Side-chain swaps in a nanobody against a Cytophagales response regulatory domain

A phenylalanine on a helix, flanked by lysines, was the most distinctive residue of the site on the target, a response regulatory domain-containing protein from Cytophagales. All structures and outcomes described here were computed predictions, untested by experiment.

Target sequence: MSSKILIVEDDVVFCKLLTRFLSKNNFEVMDAQNGKDALELMDLNNFGQAILDYRLPDMNGVEILKKLKFKNPETKVLLITRFGDEEVAAEAKSAGADAFIAKPIDPDDLLKIIKSM

Starting nanobody sequence: QVQLQESGGGLVQAGGSLRLSCAASERSISDYAFGWYRQAPGKEREFVATILTSGSTNYADSVKGRFTISRDNAKNTVYLQMNSLKPEDTAVYYCAADDSLKLDFIIYWGQGTQVTVSS

Here is the predicted structure of the unmutated complex.
Amino acid sequence: MSSKILIVEDDVVFCKLLTRFLSKNNFEVMDAQNGKDALELMDLNNFGQAILDYRLPDMNGVEILKKLKFKNPETKVLLITRFGDEEVAAEAKSAGADAFIAKPIDPDDLLKIIKSM
Amino acid sequence: QVQLQESGGGLVQAGGSLRLSCAASERSISDYAFGWYRQAPGKEREFVATILTSGSTNYADSVKGRFTISRDNAKNTVYLQMNSLKPEDTAVYYCAADDSLKLDFIIYWGQGTQVTVSS
């Protein structure tokens, strides 16, 4: 199973911060700031895990989740949600999301989730 | 809107081999990821194998080392070579496709081909 993590987050500063944080914790990380770029990475790479923001400029993260699970059901997906967004959480759970985290994100909580998935 | 047609199913004895084909109705399949899924009576459709646009593959643990997915983009065809078949492999096998260039996930399914493995 690949140890690569895909991060898809449209906030460039936050995305790069997450990437650097996880890389310092010995994960191989690739990131994208929109759905189109994420799909290109997914064409070329097998990812063991993904961290997806629900809201992206060109698509929603659940569509990326579905594509990841089609490619490999064993890929573990963490969806970033907004507090109180029960409909998004239900949609993502139905599509096979493995975990959820709400903004604002605590990096230590994120790391615990990534290690436990 | 690709249309998929599977062929190559049939009856085979345990330990035997079959090769499934999936013909696609598109001018080019190079931007499609493909998968094989299977469904036995009374069970949910389950993942068997996928092949990405890059040619990278993924397999269910139950078929790893016995099944091989491949693609021939020039022939618009995807294959599933099934070796060392077991009765547990008995199912309807479906070809599936996702257009890697589309932002929405829309899966295209074939009609399925029956594989029956007798003991």

Numbering ran sequentially along each chain, not by an antibody scheme. In the starting model, binder Y37, A96, D98, F105 and I107 surrounded that phenylalanine, target F70. CDR3 also engaged target K67, while CDR2 lay against target D43, L44, N46, K71 and N72. Each candidate carried swaps in the binder and was compared with its parent, the best design up to that point.

The first candidate was L52->S + N58->M + F105->Y. Binder L52 had rested on target K71, N58 had hydrogen-bonded to target N46, N72 and the K71 backbone, and F105 had packed against target K66, K67 and F70. The combination was predicted to be severely damaging. No reliable binding pose emerged, so the loss could not be traced to one swap.

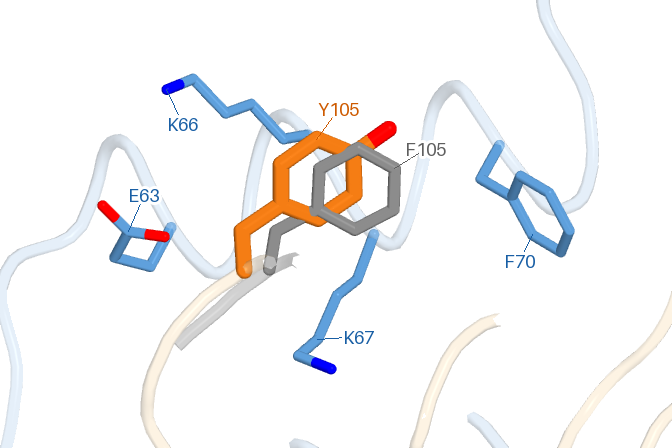
The F105->Y swap, with the old side chain gray, the new one orange, and target E63, K66, K67 and F70 blue. Here and below, any dashes link polar atoms that lie close in one sampled model; the description keeps to bonds found in a majority of the models.

In T53->K + S54->K + A96->V, the outgoing threonine had touched target D43, the serine target L44 and the D43 backbone, and the alanine target F70. The predicted effect was strongly negative. Binder K53 gained a salt bridge to target D43, but position 54 lost its hydrogen bond and binder Y37 lost hold of target F70, possibly displaced by the bulkier valine.

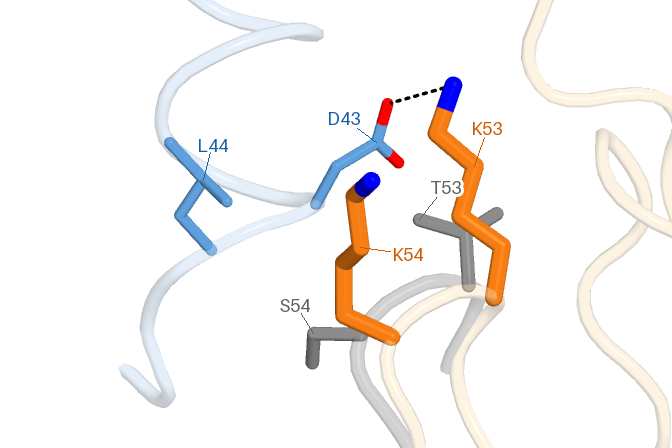
S54->K and T53->K beside target D43 and L44.

Next came K102->V + D104->S + I107->D. Binder K102 had bonded through its backbone to target K67, D104 had sat near the like-charged target E63, and I107 had leaned on target F70. This set was predicted to be advantageous and became the parent. Binder V102 kept the backbone bond, S104 packed against target E63 and added a backbone bond to target K67, and D107 made no lasting contact. Reduced charge repulsion may have contributed, but no swap was isolated.

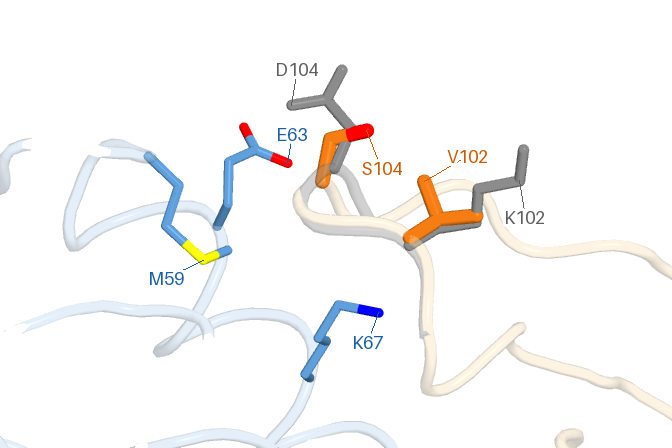
D104->S and K102->V with target M59, E63 and K67.

S56->I replaced a CDR2 serine that had only grazed target N46. Its predicted effect was positive, and it was carried forward. The isoleucine lay against target L44 and N45, probably burying nonpolar surface that the small, polar serine could not cover.

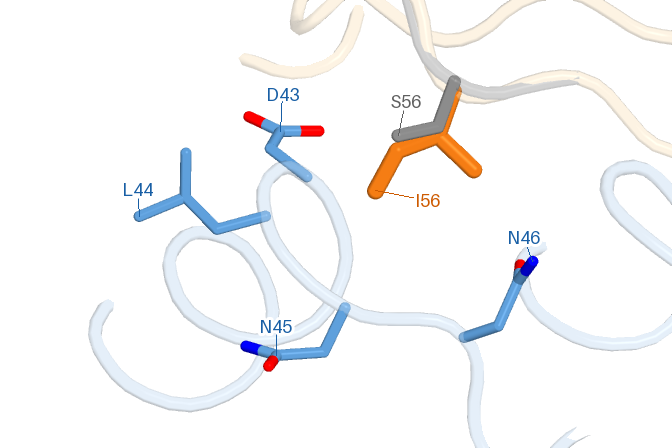
S56->I alongside target D43, L44, N45 and N46.

V102->A shortened a CDR3 residue whose backbone had bonded to target K67. The swap was predicted to be tolerated, with no clear gain, so the parent stayed. The bond persisted, suggesting that the main chain mattered more here than the side chain.

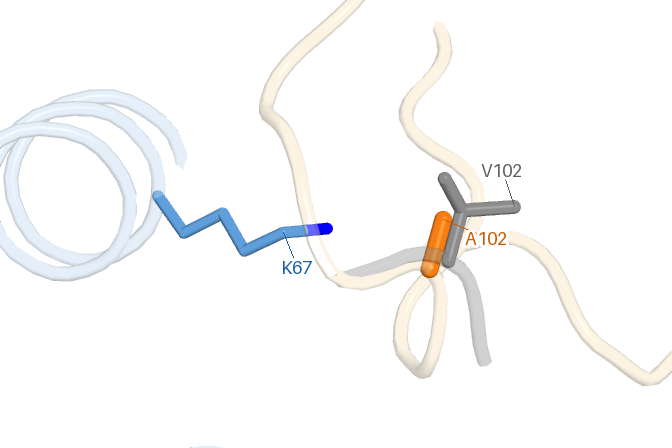
V102->A next to target K67.

D98->N + V102->K + D107->I altered three CDR3 positions. Binder D98 had formed a salt bridge with target K67 and touched target F70, V102 had supplied its backbone bond, and D107 had lacked a steady partner. A heavily damaging effect was predicted, and the binder could not be placed with confidence. Since K102 and I107 had both been present at the start, the lost charge at 98 was the likeliest cause.

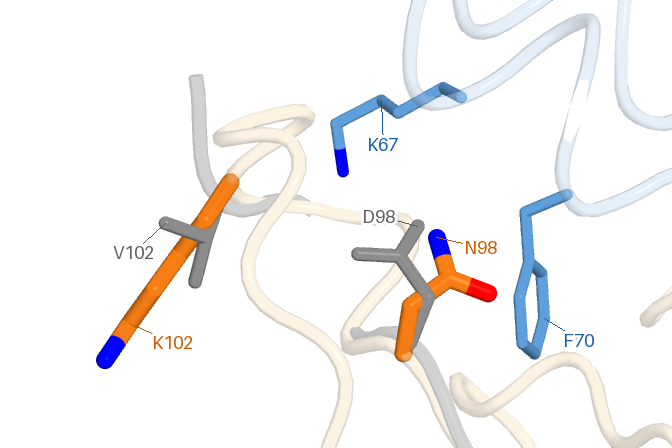
D98->N and V102->K, overlaid on the parent's pose, with target K67 and F70.

L52->H changed only the CDR2 leucine lying on target K71. The predicted effect was sharply negative, leaving no dependable pose. Leucine can pack along the hydrocarbon stem of a lysine, a role that the flat, more polar histidine presumably filled poorly.

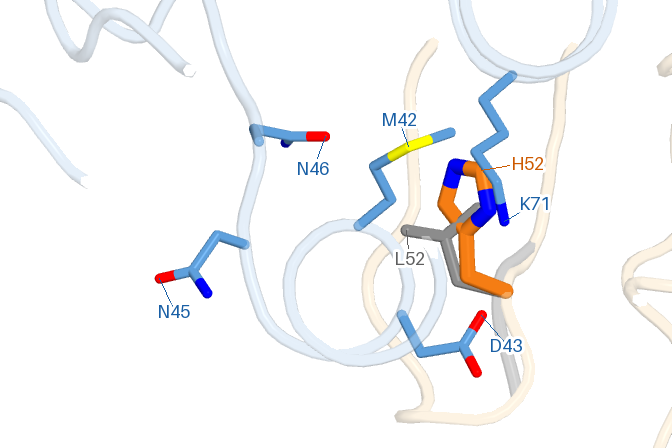
L52->H, overlaid on the parent's pose, near target M42, D43, N46 and K71.

L52->D + A97->L + F105->R replaced the same leucine, an alanine at the edge of target F70, and the ring lying across target K66, K67 and F70. Together they were predicted to be highly damaging. No credible complex formed. Putting charges in two nonpolar packing positions, including an arginine between target lysines, was a plausible cause.

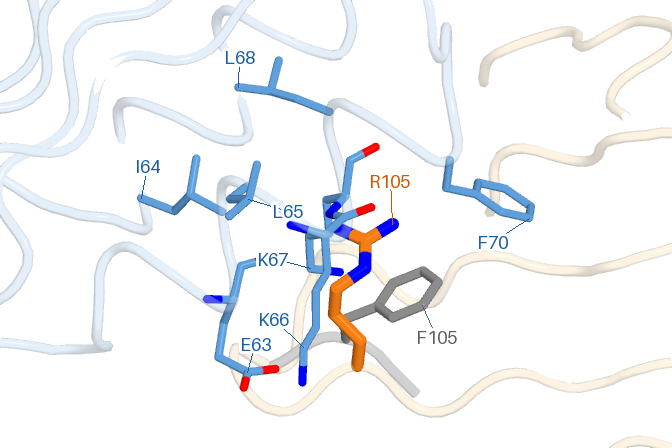
F105->R, overlaid on the parent's pose, among target E63, K66, K67 and F70.

Before T57->L + N58->T + L103->V, binder T57 had brushed target N46, N58 had bonded to target N46, K71 and N72, and L103 had reached target K36, D58 and M59. The predicted effect was negative. Binder T58 kept only the hydrogen bond to target N46, V103 touched only target M59, and L57 had no stable contact. Binder S100 and S104 also lost bonds, although T53 gained some. The replacements at 58 and 103 probably lacked the necessary reach.

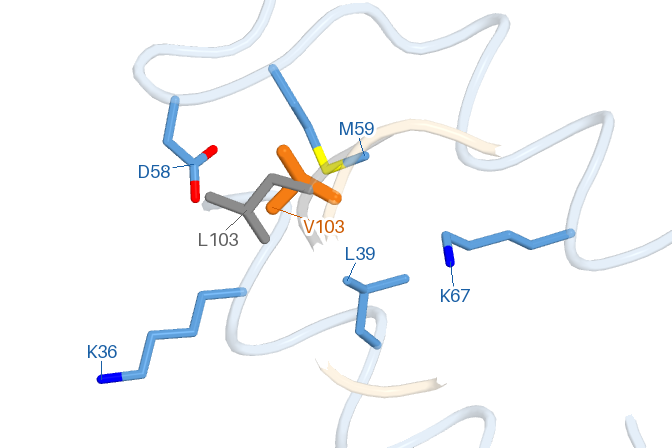
L103->V facing target K36, L39, D58 and M59.

N58->H + S100->T + V102->P + L103->I revisited the bonding asparagine and the packing leucine, along with binder S100, which had hydrogen-bonded to target D43, and V102, linked by its backbone to target K67. These swaps were predicted to be very damaging. With no trustworthy pose, contacts offered no explanation, though proline and the added branching near the backbone could have distorted CDR3.

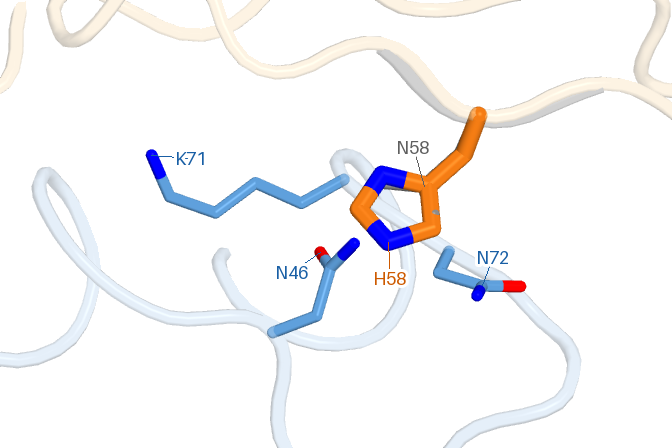
N58->H, overlaid on the parent's pose, with target N46, K71 and N72.

Another candidate, N58->Y + S100->T + L103->Y, exchanged the binder's partners for the target N46/N72 loops, target D43 and the target K36/D58/M59 patch, respectively. The prediction was strongly negative, and the binder's position was unresolved. The tyrosines may have been too large for spaces fitted by asparagine and leucine.

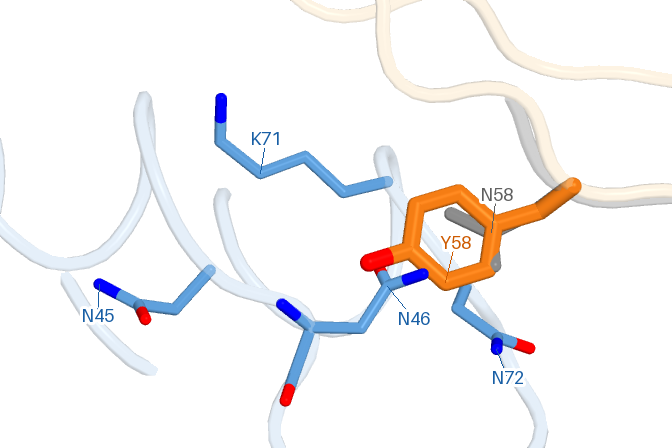
N58->Y, overlaid on the parent's pose, beside target N45, N46, K71 and N72.

In T50->R + S100->N + L103->W, binder T50 had packed against target K71 and bonded to its backbone, while S100 and L103 had met target D43 and the M59 patch. Severe damage was predicted, without a convincing pose. An arginine beside target K71 could have brought both crowding and repulsion, although the other swaps might have shared the blame.

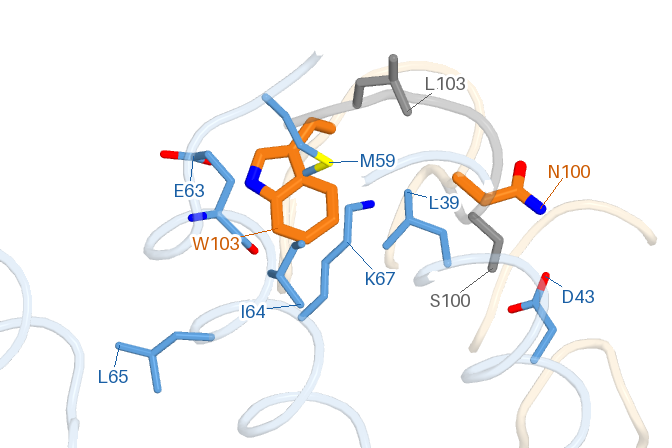
L103->W and S100->N, overlaid on the parent's pose, near target L39, D43, M59 and K67.

I56->S + N58->Y + S104->D involved the isoleucine on target L44 and N45, the asparagine bridging target N46 and N72, and the serine at target E63 and K67. The predicted effect was large and negative. The binder adopted a different pose, with Y58 against target M30, D31 and L41, and the D104 backbone bonded to target D43. Losing the CDR2 contacts together probably destabilized the original arrangement.

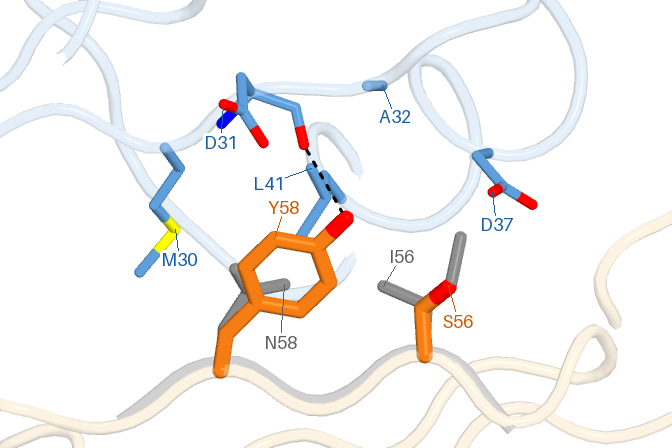
N58->Y and I56->S, with the parent overlaid on the new pose, near target M30, D31, D37 and L41.

A97->R changed a CDR3 alanine that had scarcely contacted target F70. This single swap was predicted to be highly damaging, and no secure pose remained. So slight a contact did not explain the loss, but a long, charged side chain may have disturbed the base of the loop.

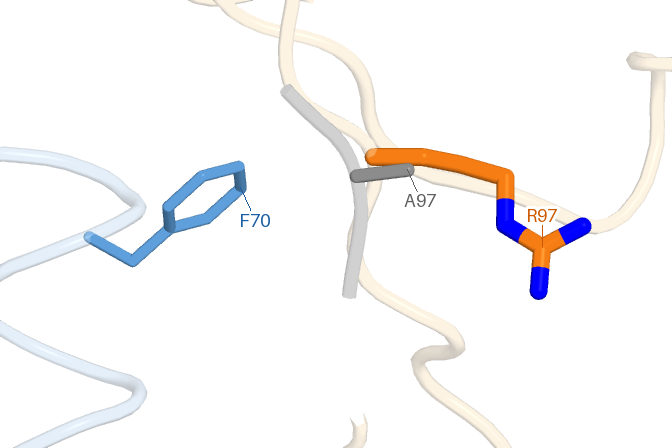
A97->R near target F70.

S100->F removed the hydroxyl that had bonded to target D43. The predicted effect was neutral, and the parent was retained. The ring packed against target M42, D43 and K67, and its backbone bonded to that lysine, while CDR2 gained some bonds and lost others. New packing apparently balanced what was given up.

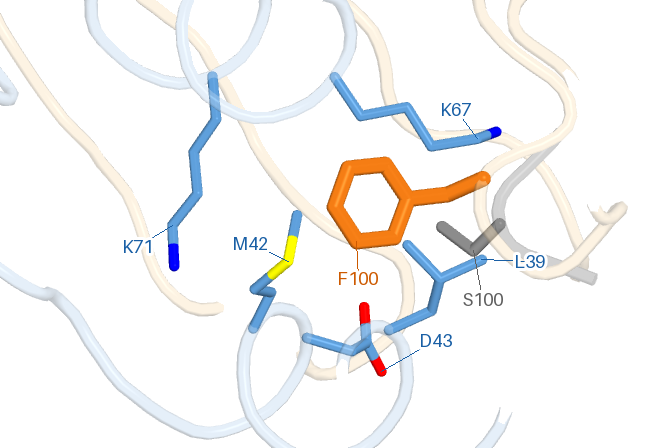
S100->F among target L39, M42, D43, K67 and K71.

A33->T + F34->V + V102->K + S104->D combined two CDR1 positions that had skimmed target F70, the first also target K71, with two CDR3 positions whose backbones had bonded to target K67. The set was predicted to be advantageous and became the parent. Binder T33 packed against target F70 and hydrogen-bonded to target K71, whereas V34 made no steady contact. Both backbone bonds survived, binder L101 settled onto target L39 and E40, and binder T53 bonded to target D43. The threonine was a plausible but unproven contributor, and the return of binder D104 suggested that its charge was no decisive obstacle.

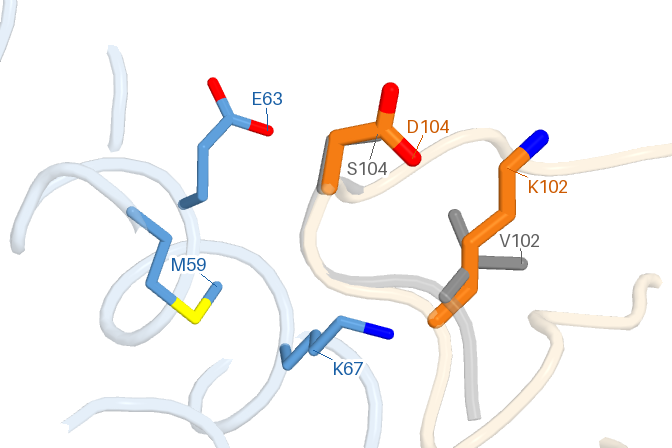
S104->D and V102->K with target M59, E63 and K67.

D104->P replaced the aspartate whose backbone had bonded to target K67. Proline was predicted to be tolerated but did not displace the parent. It lost that bond and only brushed target E63. New packing by binder T33 on target K71 and binder L103 on target E63 may have compensated.

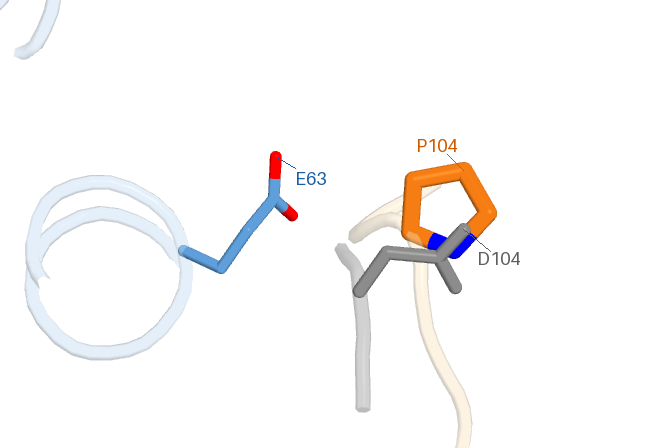
D104->P beside target E63.

In T33->Q + A97->F + F105->Y, the threonine had engaged target F70 and K71, the alanine had bordered target F70, and the phenylalanine had spanned target K66, K67 and F70. The predicted effect was strongly negative. No reliable pose was obtained, perhaps because every swap added bulk around target F70.

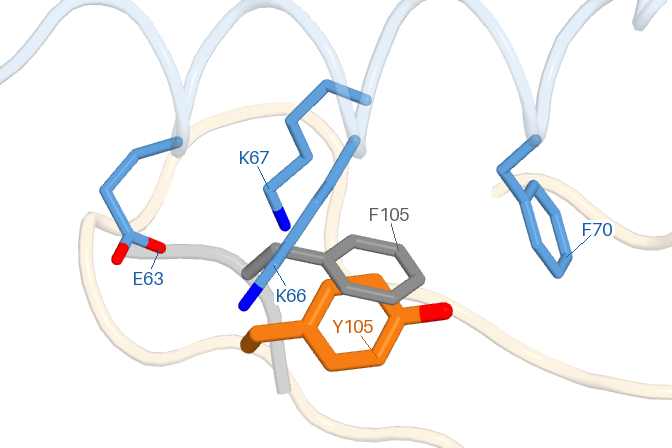
F105->Y against target E63, K66, K67 and F70.

The best design overall differed from the start by A33->T + F34->V + S56->I + I107->D. It ranked far above the starting nanobody, and its interface was predicted with confidence.

Final nanobody sequence: QVQLQESGGGLVQAGGSLRLSCAASERSISDYTVGWYRQAPGKEREFVATILTSGITNYADSVKGRFTISRDNAKNTVYLQMNSLKPEDTAVYYCAADDSLKLDFIDYWGQGTQVTVSS

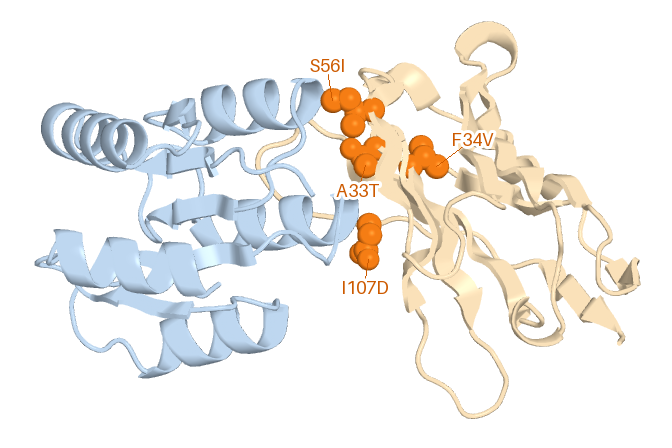
The whole final complex, with the target pale blue, the binder pale orange and side chains that differ from the start as orange spheres.

Overall, the predictions favored a binder that enclosed target F70 with aromatic Y37 and F105 and compact T33 and A96, and that met target K67 with acidic D98 and the CDR3 backbone. In CDR2, they favored a small hydroxyl at 50 and leucine at 52 against target K71, small polar residues at 53 and 54 beside target D43, and asparagine at 58 between target N46 and N72. Aliphatic side chains covered the edges, with binder L103 on the target M59 patch and binder I56, the only gain isolated by a single swap, on target L44 and N45.

Binder positions 100, 102 and 104 accepted quite different side chains, and 107 needed no target contact. The clearest things to avoid were histidine at 52 and arginine at 97, each predicted to be damaging alone. The predictions also disfavored every candidate that replaced binder N58, D98, L103 or F105 or put a positive charge at 50, 53 or 54, although those swaps were examined only in combination.